Scientist: The target is xanthine dehydrogenase from Anaerotignum, or possibly one domain of it: MSSAGTEQRELLRISLCPVFGEAYGRNNTIEKREIPMREAYKQLRHYLQELDWVGSGLVYEGPLQGFQFLWQEQGVLWVPEGELETAKKMLLTIGEMKSRTTCEIGENHVFVEHFGMSPRLVILGGGHISLSLVKLGKLLGFHVTVVDDRGEFANLQRFPEADCVLCGDFGQVFEEIPDLPANYYVVVTRGHQADEQCVRQILRRKYAYVGMIGSKNKVAKTKEALYKSGFRPAEVEAIHAPIGLKIGAVTPEEIAVCIAAEIIQEKNKVPVETIEDAVLDALCEKAGTTMALIVAKSGSAPREAGARMVVKDNEILAGTIGGGAVEHAAMIYGSQMPKHHIQKDVQEFVLRKEEGAKLGMVCGGSNLVYFESD

The starting minibinder is: SKEEAIAELLEKIYAVIERLKENAGKDAEKQEELEHEIFRLLAKLVYVDREYQDVILEYHDEQEEAYKRRNQ

Here is the predicted structure of the unmutated complex.
């Protein structure tokens, strides 16, 4: 059995010798050029640090294959040079579409995504509420930072599940906290003055959420002080105070649940897709790589749509498109694309579900994979 | 079956190889399209049976070494 398969593979290899020998030699001296894909993802990484979400339109098939632009609401954020009118026309259609969907614009097949940074929970205060809130934040997929000005409350023994624990003065510690639009600030310090100090700094930063513990009376006093300092009504009234959904919570654990629930409610007002940091960094910085991306086919919507991996030299450098035979075949194909002088491609891998299914003729499940080499 | 899928892919690959021979020295754009089609079919073959990856990897390594020798 293995002997027959070995002979088949060897015969195929011999038959392919003239094909690959000719193709390989054609472009060995081509100088590298700046690749639009790397620039697009550098721009995406930049805008994700400034905006709560970024739209992306990518033509994965058709005359404009590989064309990608970034947008928000009704405006183009970035587009390849000379292509602004093309992007504006496409935006008229894709601007109202849901993330991870496709459409056809003329002969071009466009994949739409809405990107945001992975959410970050920043807890100001290391008290009893924070013990439970760290666990809930990690369960919900947040990067979690805990801050307190006292070493006995700001340490990894107390918060072993936190990604970062900062011990420092609340007036200065914000210099160690990245200023990002994906930050969810929870102010639960041990004193009203420290809480107000934290809120004042947060309101001058980017954030997705800010909430503050306190009685209604303490909250009213804090808001009055903020108005007196010149903060705009929209900024002051955006503070969730008293923090958490009003469900009758009493214990620190129950209060942590109410806070987490309010954060979930706020986060899901604008649902976004995230790109794993390692994937985004590889797309921005690693030369000689290929991105493999699962796209949705019209009339088909695999759950893995938007999954990305970066491959080079027959290895996955970062990410995944779901494992199994599709991921393996995509890794081999994608890694070898540069050696065959192929910059862009789209391929369908058929998932056999029942007897009689044919390759390339799908009834049931398939994976449509977009490839782009740097 | 797996064996039937492999046989169908191999038949398609050998048919494209014949078309490459017939087009040799004629239409350069068509030649590249046919070469690309073979490479896509090979990817599908690897999807069906992982052992076929060595057809791509070993052959290409040999061609890379031969190219390096010619250009020293």

Where do they meet?

Colleague: The binder's three helices cover a mostly helical site, including the target's L12, L16 and F20 on one side and A329, Y333 and H340 on the other. All the structures and binding outcomes here are computed, not measured.

Scientist: What does E35W+H36I do? The binder's E35 forms a salt bridge with target R26, while H36 hydrogen-bonds to target Y333 and D345 and touches I342.

Colleague: Computed binding goes down. W35 reaches the target's A23 and H340, and I36 keeps I342, but the original polar links disappear. Losing histidine's hydrogen bonds may be the cost, though the swaps aren't separated.

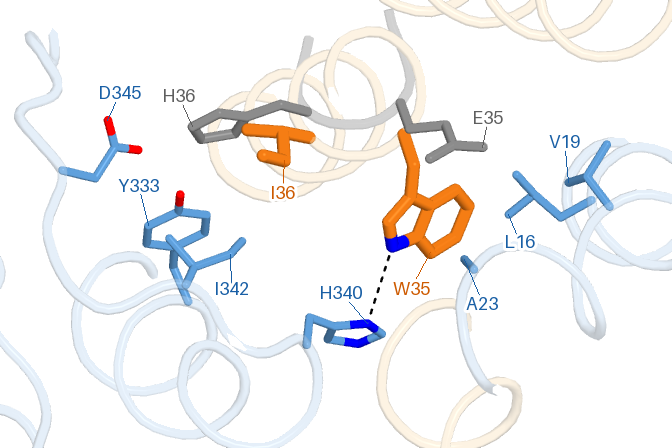
E35W+H36I near target A23, Y333, H340, I342 and D345, with old side chains gray, new ones orange and target residues blue. Each close-up shows one of several predicted models, with close polar atoms joined by dashes; the discussion ignores those that don't recur across predictions.

Scientist: And R40M+Y52L? In helix 2, R40 lies against target Y333 and Q347 and pairs with D345. In helix 3, Y52 rests on target R9 and L12.

Colleague: That ranks far lower. M40 retains only the target's Q347, and L52 only R9. Either the lost salt bridge or the lost aromatic cover over L12 could be responsible.

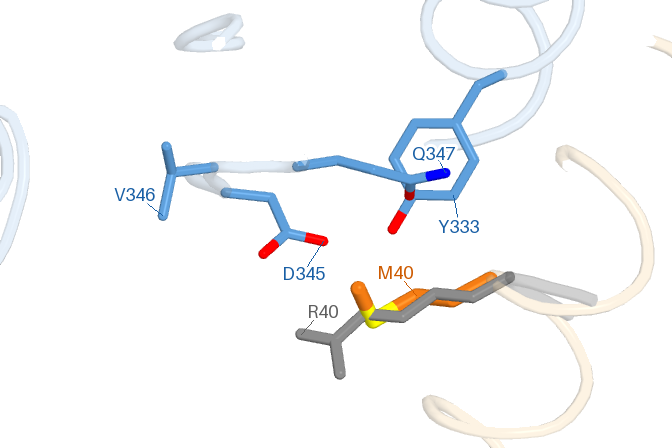
R40M beside target Y333, D345 and Q347.

Scientist: What about E35K+H60I? E35 has its bridge to target R26, and H60, in helix 3, touches target K339.

Colleague: The pair is predicted to boost binding and becomes the baseline. K35 only grazes the target, while I60 spreads across its Q336, K339 and H340. The binder's D61 also gains a salt bridge to K339. That broader coverage may help, but neither swap can take sole credit.

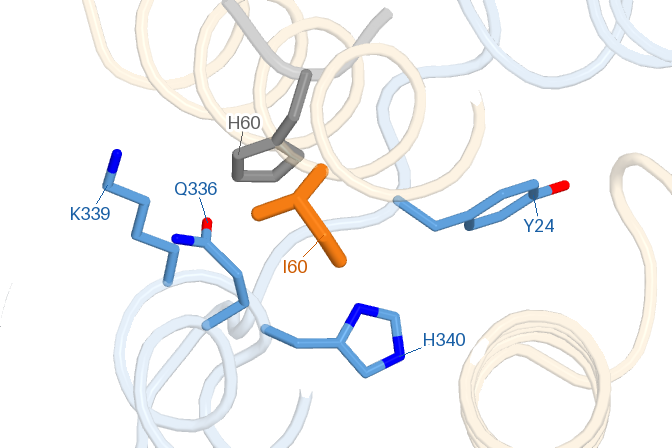
H60I with target Q336, K339 and H340.

Scientist: Next is E62K+Y67A, both in helix 3. At this point E62 touches target F20, and Y67 lies along the target's loop at G25 and R26.

Colleague: The prediction is essentially unchanged, so the baseline stays. K62 still meets F20, while A67 has no lasting contact. The swaps could both be neutral, or they could cancel.

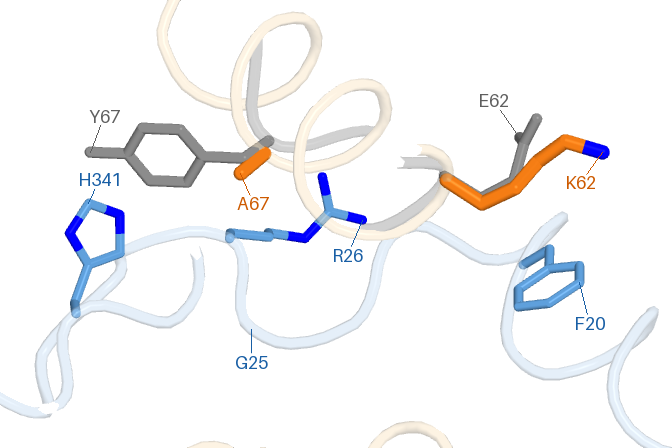
E62K+Y67A near target F20, G25 and R26.

Scientist: How does K2Y+Y52T fare? The binder's K2 has no regular partner, and Y52 covers target R9 and L12.

Colleague: Computed binding drops sharply, and the binder can't be placed reliably, so there are no new contacts to interpret. I suspect threonine is too small to replace the ring, although K2Y comes with it.

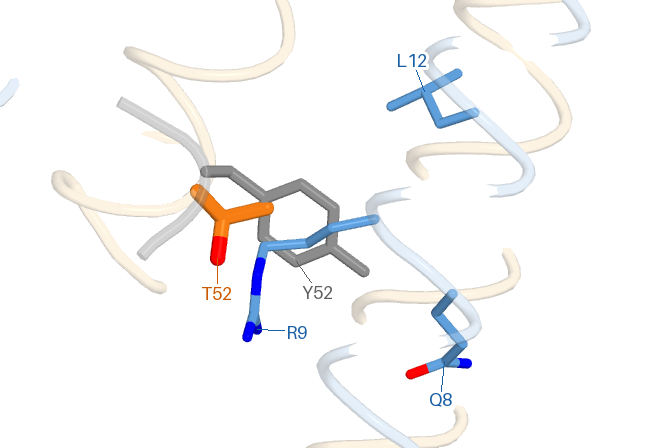
Y52T, overlaid on the earlier design's pose, near target R9 and L12.

Scientist: And E62K alone, where the glutamate touches target F20?

Colleague: It comes out ahead in the prediction and is carried forward. Lysine touches the same F20, so the contacts don't explain the gain. The result does suggest that removing the binder's Y67 ring offset a benefit in the earlier pairing.

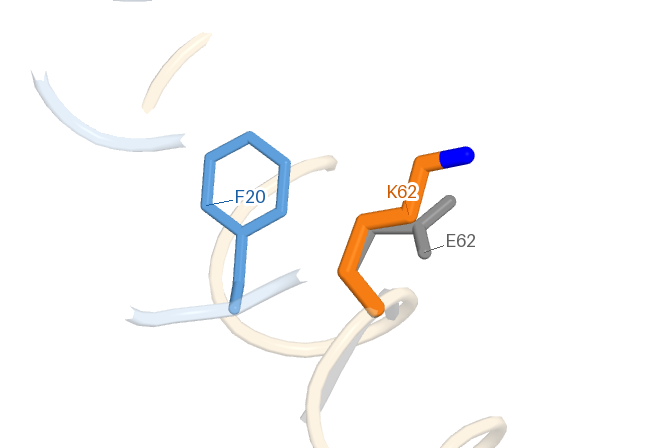
E62K next to target F20.

Scientist: What happens with A43Q? That helix 2 alanine sits against target Y333.

Colleague: It ranks far lower, with no dependable binding position. As a lone swap, it isolates the problem. The helix probably lies too close to Y333 to accommodate a longer, polar side chain.

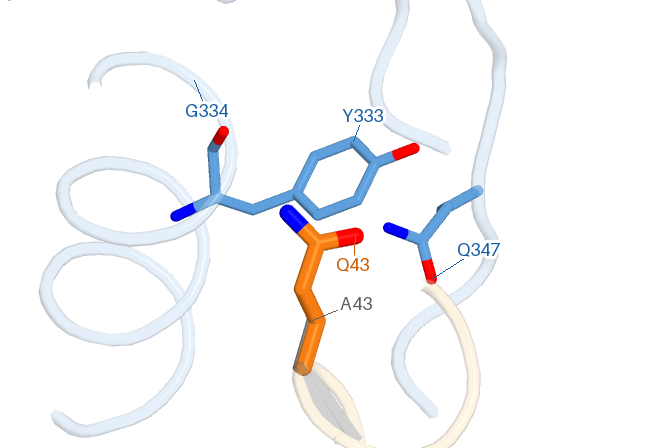
A43Q, overlaid on the earlier design's pose, beside target Y333, G334 and Q347.

Scientist: Then A43Y+R69A? Again A43 faces target Y333, while the binder's R69 has no steady contact.

Colleague: This is predicted to diminish binding greatly. Y43 reaches the target's I332, Y333 and Q336, but the binder's H36 loses its hydrogen bond to Y333, and A69 stays unengaged. Taken with glutamine, this suggests that bulk at 43 disturbs the fit even when it adds contacts.

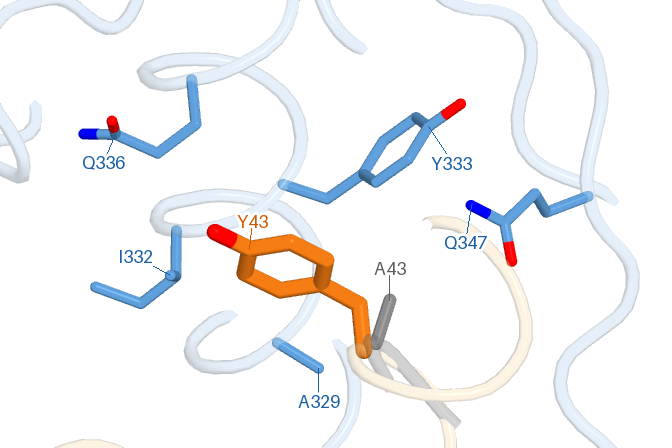
A43Y among target I332, Y333 and Q336.

Scientist: What of Y47T+I60S? Y47, in helix 2, touches target A325, V326 and F349 through L351, hydrogen-bonding to the backbone of V350 and L351. I60 lies on target Q336, K339 and H340.

Colleague: Computed binding goes up, making this the baseline. T47 settles for a smaller patch, the target's A329 and F349. S60 keeps isoleucine's partners and adds a hydrogen bond to H340, which the binder's Y59 now touches too. The new bond or an easier fit at 47 could explain the gain.

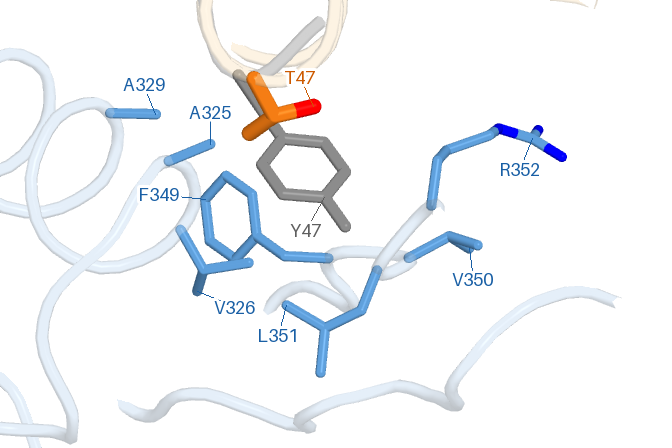
Y47T near target A325, V326, A329, F349, V350 and L351.

Scientist: How about E29A+Y52R? The binder's E29 makes no consistent contact, and Y52 still rests on target R9 and L12.

Colleague: It falls far behind in the prediction, and its placement is uncertain. Arginine would put a positive charge beside the target's R9. More broadly, leucine, threonine and arginine all accompany large drops, which points to a need for the ring, though each has a companion swap.

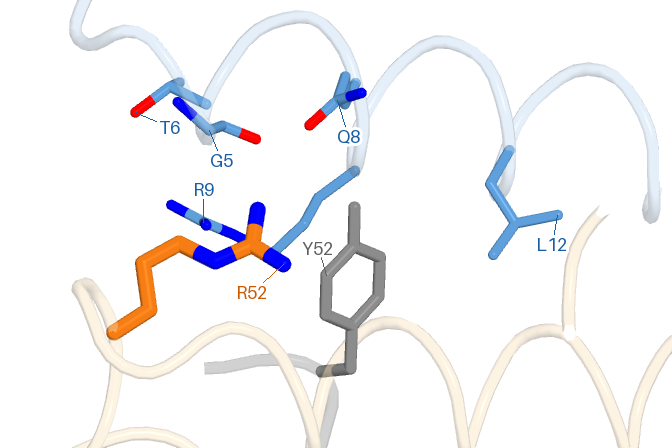
Y52R, overlaid on the earlier design's pose, near target Q8, R9 and L12.

Scientist: And E51K? That helix 3 glutamate touches target R9.

Colleague: It ranks about level and isn't kept. K51 still touches R9 and also reaches the target's M1. Charge seems to matter little here, perhaps because the baseline's E51 no longer forms its original salt bridge with R9.

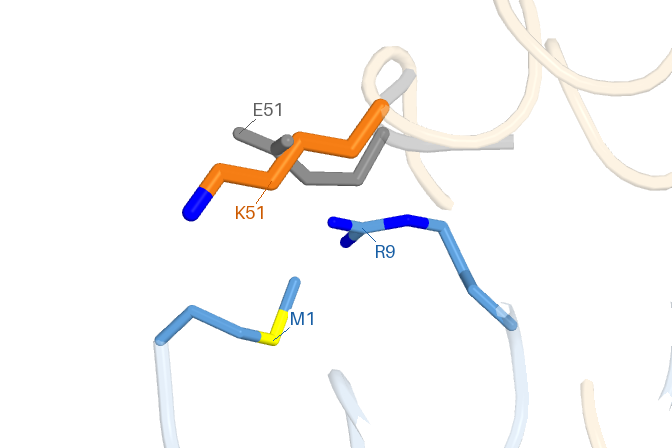
E51K with target M1 and R9.

Scientist: What does Y14F+T47A do? Y14, in helix 1, lies against target L12 and S15 and hydrogen-bonds to L12's backbone. T47 touches target A329 and F349.

Colleague: Computed binding hardly moves, so the baseline stands. F14 loses the hydrogen bond but keeps both neighbors and adds target L11, while A47 retains F349. Neither hydroxyl looks essential, unless the effects compensate.

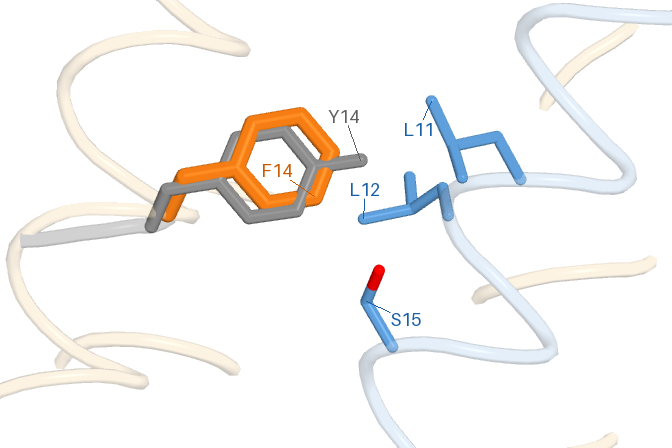
Y14F beside target L11, L12 and S15.

Scientist: And R40G? The arginine still touches target Y333 and Q347 and forms its salt bridge with D345.

Colleague: The prediction holds steady, and the swap isn't adopted. Glycine merely brushes Y333 and Q347, so the bridge appears dispensable. That makes Y52L the likelier cause of the R40M+Y52L drop, although the baseline has changed since that round.

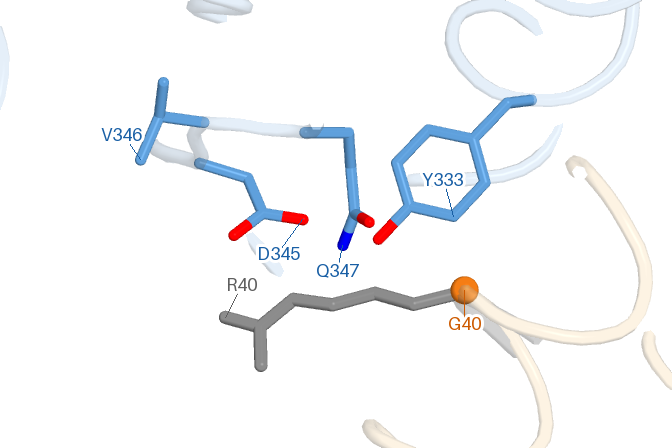
R40G near target Y333, D345 and Q347.

Scientist: Which design is best overall?

Colleague: The one carrying E35K+Y47T+H60S+E62K relative to the start. It ranks far higher than the starting binder, with a confidently modelled interface: SKEEAIAELLEKIYAVIERLKENAGKDAEKQEELKHEIFRLLAKLVTVDREYQDVILEYSDKQEEAYKRRNQ

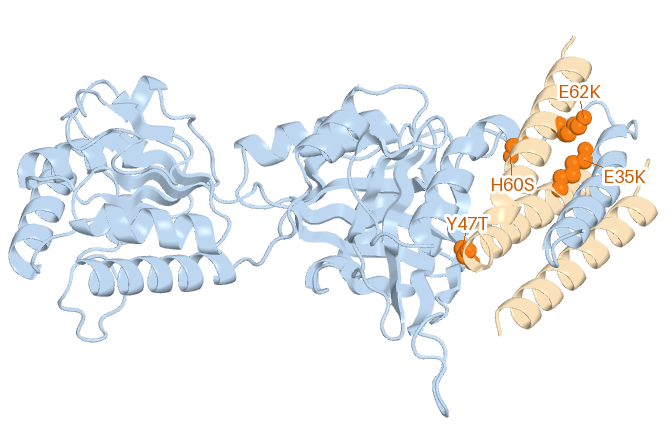
The final complex, with the target pale blue, the binder pale orange and side chains that differ from the start as orange spheres.

Scientist: So what does this target want from a binder?

Colleague: The predictions favor tyrosine at binder position 52, over target R9 and L12, and a small alanine at 43, against target Y333. They also lean toward keeping the binder's H36 for its hydrogen bonds, an aromatic ring at 14 and Y67 by the target's loops. The binder's I17, L42 and Y59 cover target L16, and F39 lies between target Y333 and H340, though no round varies these.

Lysine is favored at binder position 62. So are lysine at 35, threonine at 47 and serine at 60, with the caution that each arrives in a pair. Positions 40 and 51 tolerate losing or reversing their charge. Above all, the predictions argue against adding bulk at 43 or giving up the ring at 52.